How does a binder hold on to a surface where greasy side chains, acidic groups and the bare backbone of a strand lie side by side? Nonpolar groups gain from being covered, but a polar group that gives up its water needs a partner in return. That is the problem posed by this site on the signal recognition particle 19 kDa protein of flowering plants (Mesangiospermae).

Here is the target: MNGEVPNIKKWVVFYPVYINSKKTVAEGRRISLAKACENPTCVEIADCCNHLKVPNAIEIDKAYPRDFMQRGRVRVQLKKEDGTLWNPAISSRKQLMLQVAELVPRHPGRTKKQEAPSTSSAAAGSSKPGKGGRKKR

And here is our starting binder, a nanobody of 117 residues: EVQLVESGGGLVQPGGSLTLSCAASGFTISDYNMAWYRQAPGKKRELVAFINVGGIPSYMDSVKGRFTISRDNAKNSVYLQMNSLRAEDTAVYYCAALRLGPNGLSWGQGTLVTVSS

Modelled complex:
Amino acid sequence: MNGEVPNIKKWVVFYPVYINSKKTVAEGRRISLAKACENPTCVEIADCCNHLKVPNAIEIDKAYPRDFMQRGRVRVQLKKEDGTLWNPAISSRKQLMLQVAELVPRHPGRTKKQEAPSTSSAAAGSSKPGKGGRKKR
Amino acid sequence: EVQLVESGGGLVQPGGSLTLSCAASGFTISDYNMAWYRQAPGKKRELVAFINVGGIPSYMDSVKGRFTISRDNAKNSVYLQMNSLRAEDTAVYYCAALRLGPNGLSWGQGTLVTVSS
């Protein structure tokens, strides 16, 4: 009953680069390329953690130490205060990283990578994001 | 039909304040993390503020101490209180929900904030 703000400093840190297939292990990736996903964001990672019932919080202002252009990290609580797991299938940061990496690309029409919000500024019309792959010959 | 509608943008002088609102319909925000993004002309969209399902907020460095994100689950709405506005805050502001279900990521139409003397 100390204050309302949880002490997330003890929570595990999850940088997006850890699971990014566009980054090398030397650049910070920590899972195999075959299991990684393309350009995940902190918001996506946090939402995946929310789906997995793992408490999470974003630190928007924290850059990855080896790449100041990549800002943001996610704090996640794997274990409750009594030492039991929030999600029994996830007992380690690596298990969480693998599950999150699998979840991020499963959205049909995932377009977050370089998406400009084409429906928000120009067209009052009903353009749908999933139509980026044009061109057929 | 999932919809996010932003409002509250406008023209304001440097040092001024605005409150942005985001009304959600077609889904219940209480189960989801919510965010505000902004995009200035010719620049990439950037995450400005984030609030998780438990109400813990996060901010980018340049707005920390000036902006406050909040959620009101009973009204199905998210807010961004913007104080001490600066010219570099000029942008279209978008409310966003990241969901693993349909649509993945939902955006509103945006609301324009112009900070100019």
């Amino acid at each position: 009953m100390n204050g309302e703000v949880p002490n997330i400093k003890k929570w595990v840190v999850f940088y997006p680069v850890y699971i990014n297939s566009k980054k090398t292990v030397a650049e910070g990736r920590r899972i195999s390329l075959a299991k990684a996903c393309e350009n995940p964001t902190c918001v996506e990672i946090a939402d995946c953690c929310n789906h997995l019932k793992v408490p999470n919080a974003i630190e928007i202002d924290k850059a990855y130490p080896r790449d100041f252009m990549q800002r943001g990290r996610v704090r996640v609580q794997l274990k409750k205060e009594d030492g039991t797991l929030w999600n029994p299938a996830i007992s380690s940061r690596k298990q969480l990283m693998l599950q999150v990496a699998e979840l991020v690309p499963r959205h049909p029409g995932r377009t977050k990578k370089q998406e400009a919000p084409s429906t928000s500024s120009a067209a009052a019309g009903s353009s749908k994001p999933g139509k980026g792959g044009r061109k057929k010959r | 039909e999932v919809q996010l509608v932003e409002s509250g943008g406008g023209l304001v002088q440097p040092g001024g304040s605005l409150t942005l609102s985001c009304a959600a319909s077609g889904f219940t925000i209480s189960d989801y993390n919510m965010a505000w993004y902004r995009q200035a002309p010719g620049k990439k969209r950037e995450l400005v503020a984030f609030i998780n399902v438990g109400g813990i907020p996060s901010y980018m460095d340049s707005v920390k101490g000036r902006f406050t994100i909040s959620r009101d689950n009973a009204k199905n709405s998210v807010y961004l209180q913007m104080n001490s506005l600066r010219a570099e805050d000029t942008a279209v502001y978008y409310c966003a929900a990241l969901r693993l279900g349909p649509n993945g990521l939902s955006w509103g139409q945006g609301t324009l904030v112009t900070v100019s003397s």

Every structure is computed, and every verdict on binding is a prediction from a modelled interface, not a measurement. Numbering runs sequentially along each chain and follows no antibody scheme. Each round makes substitutions in the best design so far, which I call the parent sequence.

We begin with Tyr32→Asn/Val53→Asn, in the binding loops CDR1 and CDR2, and the variant shows essentially unchanged predicted binding. Binder position 32 only grazes the target's Asn50, before and after. Position 53 keeps its packing against that residue and adds a hydrogen bond as the pose shifts. The new bond brings no evident net gain, so the parent sequence stays.

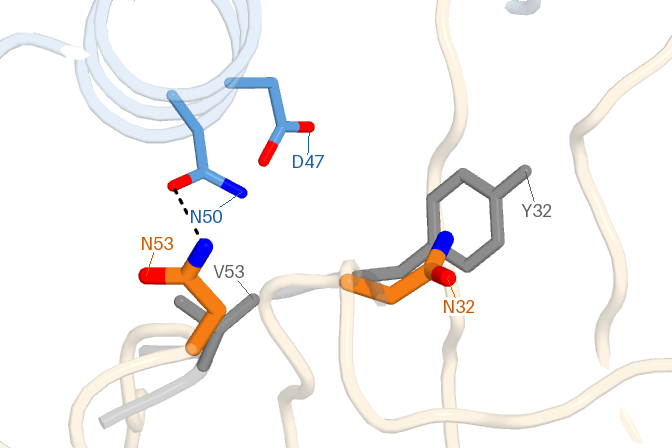
Tyr32→Asn/Val53→Asn beside target Asp47 and Asn50, with old side chains in gray, new ones in orange and target residues in blue. Here and below, any dashes link polar atoms that lie close in one sampled model; the text follows the consensus of the predictions, so the two can differ.

Next, grafting Val53→Asn/Ser58→Val onto the parent sequence loosens its predicted grip. In CDR2, Val53 rests on target Asn50, while Ser58 hydrogen-bonds to the backbone of target Ile58 and lies against Ile60. The variant has no reliable pose. Valine lacks serine's hydroxyl, a plausible cost beside a strand, though this round does not separate the two substitutions.

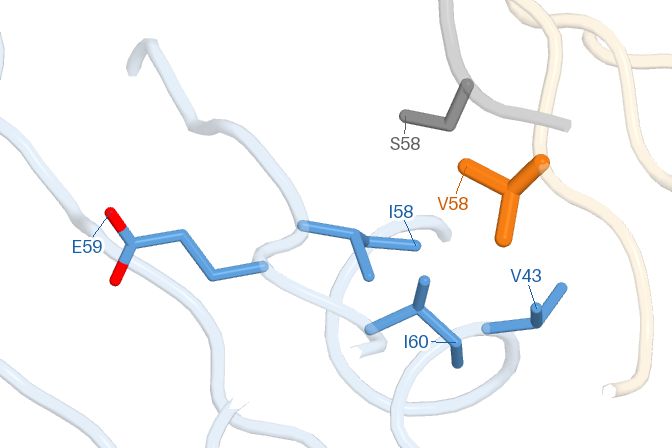
Ser58→Val with target Val43, Ile58, Glu59 and Ile60.

In silico, Ile56→Glu/Leu98→Lys should lower affinity. In the parent sequence, Ile56 of CDR2 covers the target's Pro6, and Leu98 of CDR3 covers its Val43. Both are nonpolar pairings, and both now receive a charge. The variant cannot be placed with confidence, but the cost of stripping water from either charge is a reasonable suspect.

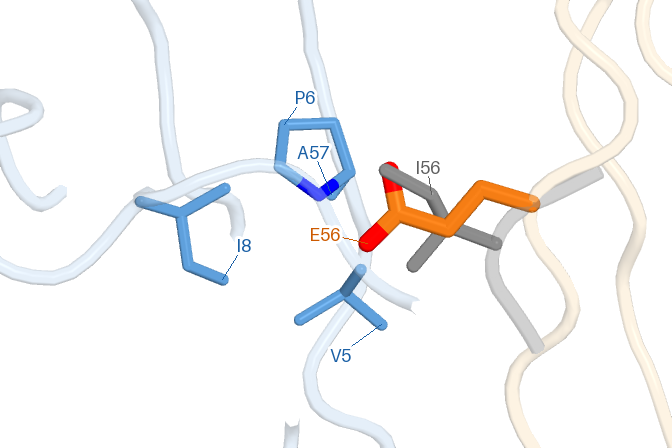
Ile56→Glu with target Val5, Pro6, Ile8 and Ala57.

Val53→Ile is compared with the parent sequence, and its modelled binding is judged about equivalent. The pose shifts, yet isoleucine leans on target Asn50 just as valine does. The extra carbon finds no new partner, and the substitution is not kept.

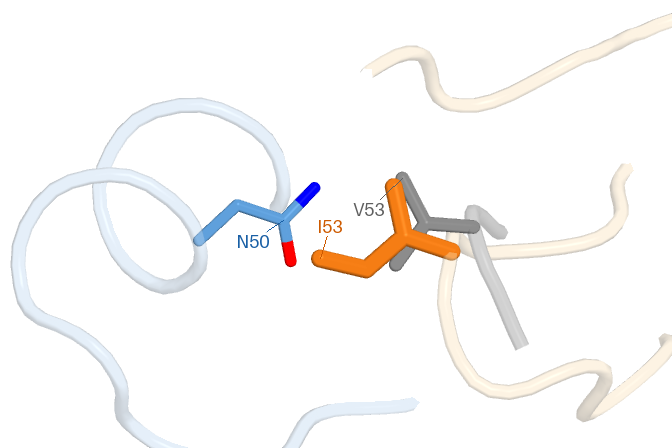
Val53→Ile beside target Asn50.

The Val53→Asn variant, with nothing else altered, shows much the same predicted binding. The pose moves and binder Asn53 now only brushes target Asn50, while binder Asn33 gains a hydrogen bond to it. One contact may be compensating for the other. We still hold the starting design.

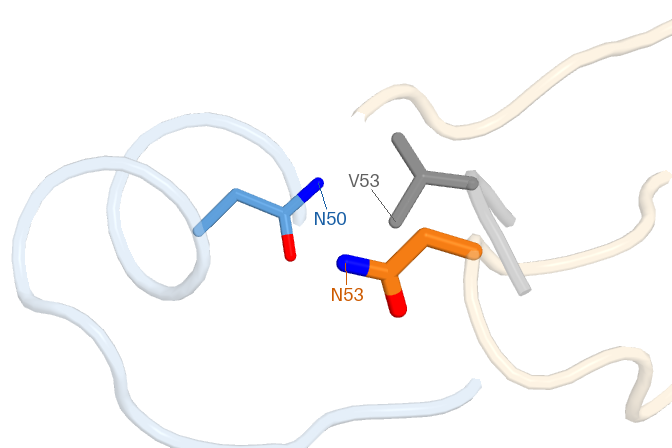
Val53→Asn beside target Asn50.

Introducing Asn33→His/Phe50→Leu weakens the computed grip. Asn33, in CDR1, sits lightly against the target's Ala46, Asp47, Asn50 and Asn56, and Phe50, in CDR2, presses on the target's Ala46 and Ile58. No dependable pose emerges for the variant. Histidine may crowd a polar spot, or leucine may cover less than the aromatic ring does.

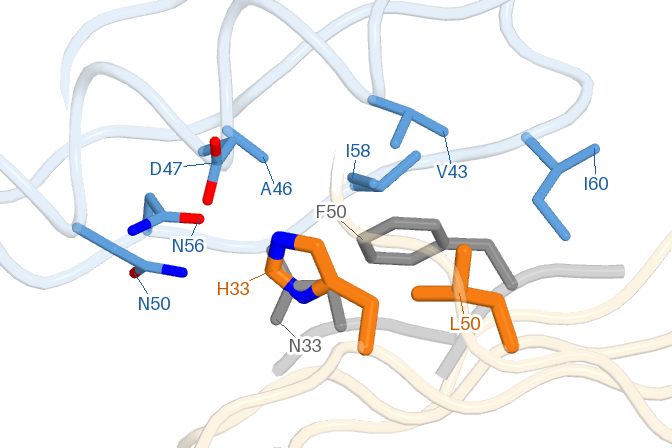
Asn33→His/Phe50→Leu among target residues including Ala46, Asp47, Asn50 and Ile58.

Tyr32→Asn alone should, by computation, raise affinity. Its own contacts do not explain this, since either side chain only skims target Asn50. The pose does shift, bringing binder Pro57 onto target Val5, so the effect may be indirect. It also seems to depend on context, because the same substitution gives no gain alongside Val53→Asn. This variant becomes the parent sequence.

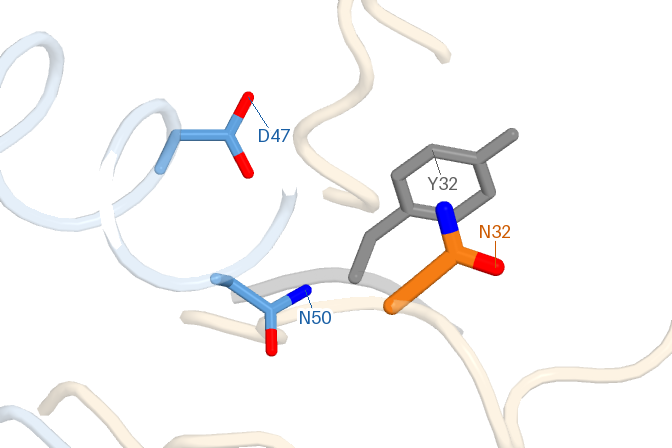
Tyr32→Asn near target Asp47 and Asn50.

Set against that new parent sequence, Asn33→Ser is predicted to bind worse, and it yields no trustworthy pose. The binder's asparagine makes only glancing contact with target Ala46, Asp47, Asn50 and Asn56, yet replacing it alone has a cost. Serine may be too short to reach the polar partners available to an amide.

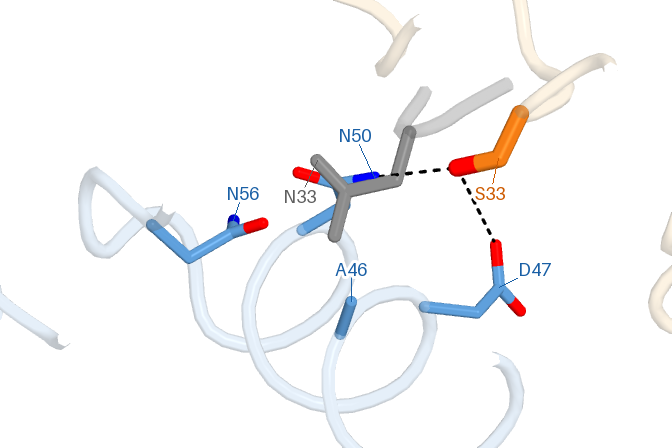
Asn33→Ser with target Ala46, Asp47, Asn50 and Asn56.

The Asn33→Arg variant shows far poorer predicted binding. You might expect a positive charge to suit the target's nearby Asp47, but no convincing complex forms in the model. Arginine is probably too long for the space that asparagine occupies. With both a smaller and a larger residue faring worse, I infer that the position needs a close fit.

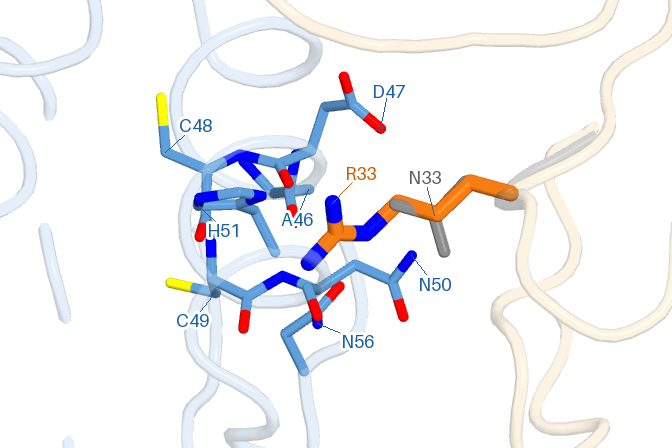
Asn33→Arg, laid onto the earlier design's pose, with target residues including Ala46, Asp47, Asn50 and Asn56.

Putting Leu100→Ile into CDR3 leaves the modelled grip about where it was. In the current parent sequence, leucine lies against target His51. Isoleucine reaches target His107 as well, but the pose shifts and binder Pro57 leaves target Val5. This looks like an even trade, and leucine stays.

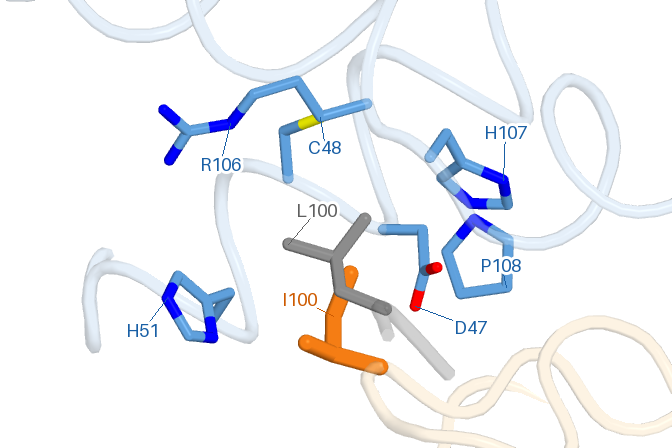
Leu100→Ile with target residues including Cys48, His51 and His107.

Leu105→Tyr, also in CDR3, should not appreciably alter computed affinity. Neither side chain makes lasting contact with the target, so the ring and its hydroxyl apparently have nothing to work with in this pose. The parent sequence is unchanged.

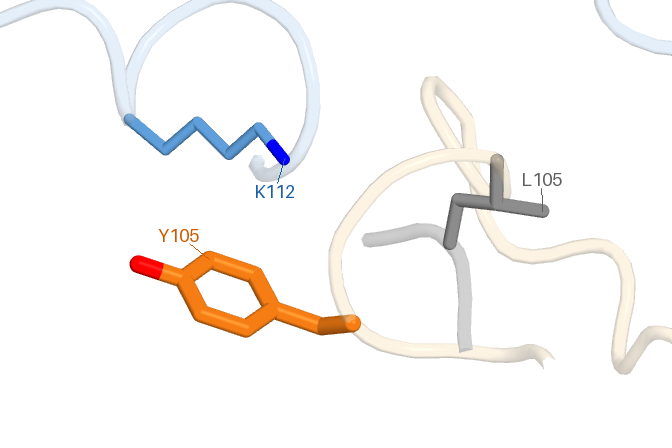
Leu105→Tyr, with the old binder laid onto the new pose and target Lys112 drawn.

When Asn33→His/Phe50→Asn is weighed against the parent sequence, its predicted binding is worse, and its placement is uncertain. The binder again gives up the amide near target Asp47 and Asn50, and a small polar group replaces the ring covering target Ala46 and Ile58. That seems a poor match for nonpolar surface, but both replacements of binder Phe50 come with Asn33→His, so we cannot assign the blame.

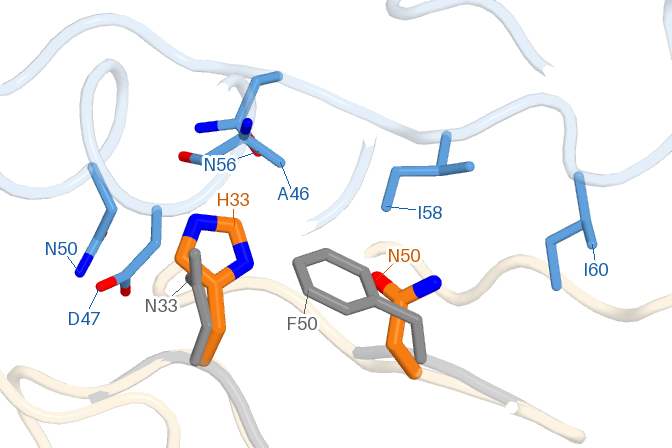
Asn33→His/Phe50→Asn, laid onto the earlier design's pose, with target residues including Ala46, Asp47, Asn50 and Ile58.

The Asn52→Gln/Tyr59→Val variant shows much poorer binding in the model, with no settled pose. Both positions belong to CDR2, where Asn52 hydrogen-bonds to the backbone of target Asn56 and Tyr59 just brushes target Ile60. Glutamine keeps the amide but carries it one carbon farther out. A backbone partner has little freedom to follow, so the added length may spoil the bond.

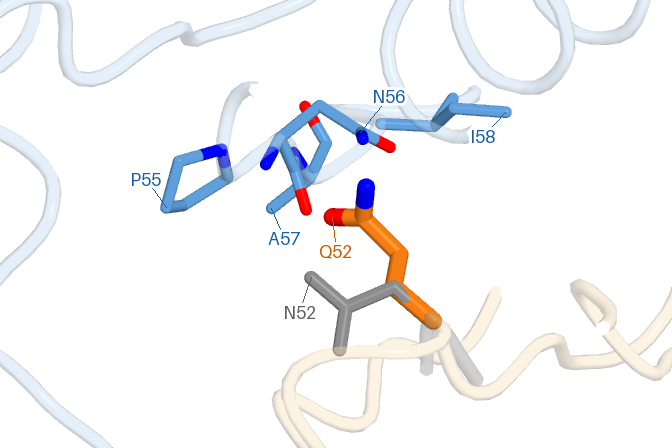
Asn52→Gln, laid onto the earlier design's pose, beside target Pro55, Asn56, Ala57 and Ile58.

Grafting Asn52→Pro/Tyr59→Asn onto the parent sequence greatly loosens its expected grip, and again the pose is unresolved. Proline has no hydrogen to donate to the backbone of target Asn56, and it may distort the loop. Losing that bond would explain both rounds, but both also remove binder Tyr59, which could matter despite its faint contact with target Ile60.

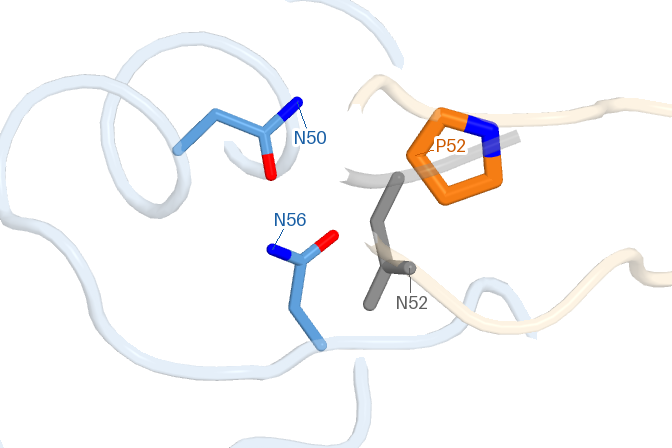
Asn52→Pro with target Asn50 and Asn56.

In silico, Ser58→Tyr/Leu100→Gln should lower affinity sharply. A bulky ring replaces the small serine bonded to the backbone of target Ile58, and a polar amide replaces the leucine resting on target His51. Without a credible pose, we can only suspect crowding at the strand, poorer packing at the helix, or both.

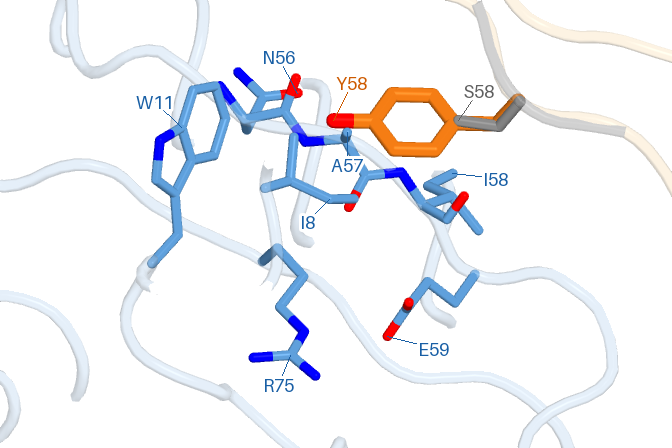
Ser58→Tyr, laid onto the earlier design's pose, with target residues including Trp11, Ala57, Ile58 and Glu59.

Leu100→Tyr/Leu105→Asn is compared with the parent sequence, and its predicted binding is judged far better. Where leucine meets only target His51, Tyr100 nestles against the target's Asp47, Cys48, His51, Leu103 and His107, and hydrogen-bonds to the backbone of that Leu103. Binder position 105, previously without a steady partner, now grazes target Asp47 and His107.

The pose adjusts too. Binder Ser58 gains packing and a backbone hydrogen bond with target Ile60, binder Ile56 exchanges target Trp11 for Ala57, and binder Pro57 leaves target Val5. Tyrosine seems well suited to bridging these helices, with a broad ring for packing and a polar tip, although neither substitution is tested alone. Both pass into the new parent sequence.

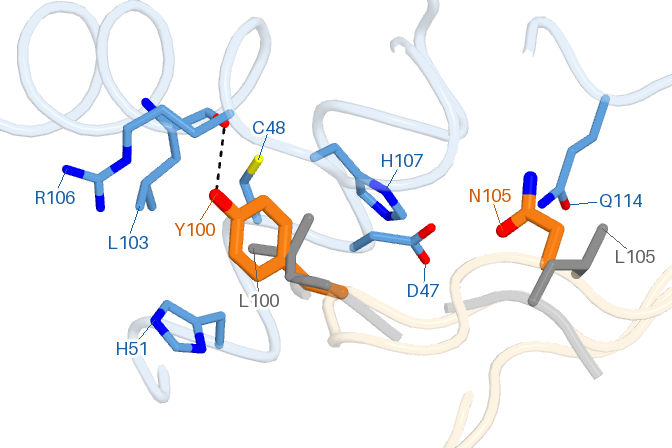
Leu100→Tyr/Leu105→Asn with target residues including Asp47, Cys48, His51, Leu103 and His107.

The Val53→Ile/Asn105→Val variant shows better predicted binding. Binder position 53 remains against target Asn50, while Val105 exchanges asparagine's glancing contacts for packing against target Pro108 and Gln114. As the pose shifts, binder Tyr100 loses its contact with target Asp47. Since Val53→Ile makes little difference on the starting design, valine's fit against the proline is the likelier cause, though the background has changed since then. Both substitutions are carried forward.

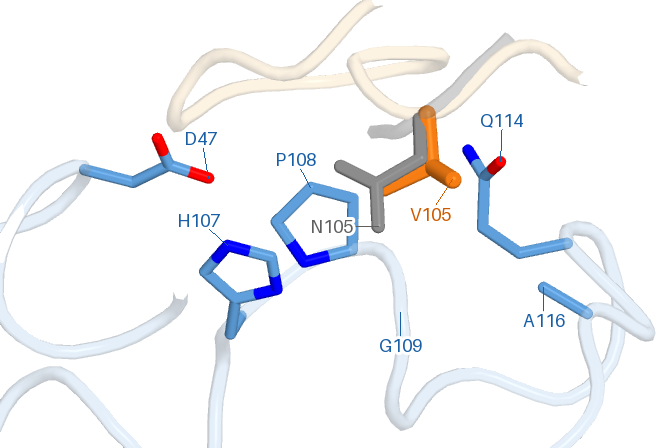
Asn105→Val with target residues including His107, Pro108 and Gln114.

Adding Val105→Lys to this parent sequence loosens its modelled grip. Lysine leaves target Pro108 and Gln114 and lies instead against Pro117 and Thr119, farther along the target's tail. The pose shifts and binder Tyr100 regains target Asp47, but that does not make up the loss. A long, flexible, charged side chain probably packs less snugly here than valine, which we keep.

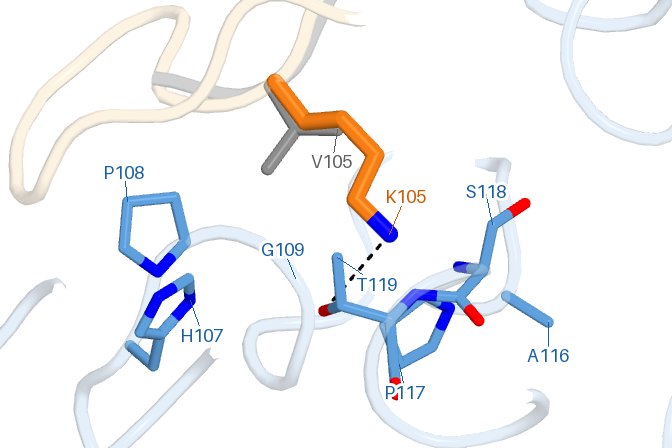
Val105→Lys with target residues including Pro108, Pro117 and Thr119.

The best design overall therefore carries Tyr32→Asn/Val53→Ile/Leu100→Tyr/Leu105→Val. It is predicted to bind far better than the start, and its interface is modelled with confidence.

Here is its sequence: EVQLVESGGGLVQPGGSLTLSCAASGFTISDNNMAWYRQAPGKKRELVAFINIGGIPSYMDSVKGRFTISRDNAKNSVYLQMNSLRAEDTAVYYCAALRYGPNGVSWGQGTLVTVSS

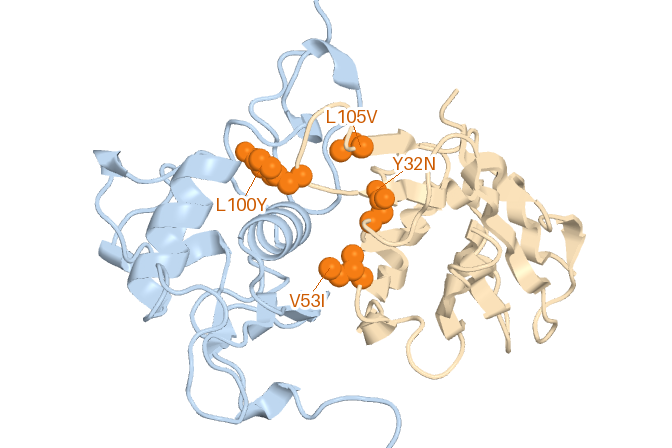
The whole final complex, with the target in pale blue, the binder in pale orange and the side chains that differ from the start as orange spheres.

So what does this target want from a binder? Along its strand, the predictions favor short polar side chains, with binder Asn52 bonding to the backbone of target Asn56, and binder Ser58 to that of target Ile58 and Ile60. Around those bonds they favor nonpolar cover. The binder's Leu47, Phe50, Ile56 and Leu98 together shield the target's Ile60, Ile58, Val43, Pro6 and Ala57. Support for these choices comes from modelled contacts and paired substitutions, so their individual worth is uncertain.

On the helices, the predictions favor asparagine at binder position 33, which ends up hydrogen-bonded to target Asp47 and Asn50. They favor tyrosine at binder position 100, spanning target Cys48, His51, Leu103, Arg106 and His107, and with it a compact nonpolar valine at 105, against target Pro108 and Gln114. Binder position 53 is tolerant, and asparagine at 32 can help, apparently indirectly.

What the predictions discourage is shrinking or enlarging the binder's Asn33 and putting lysine at its position 105. More tentatively, they also warn against disturbing the backbone partners at binder positions 52 and 58, giving up the ring at 50, and bringing charge to the nonpolar contacts at 56 and 98.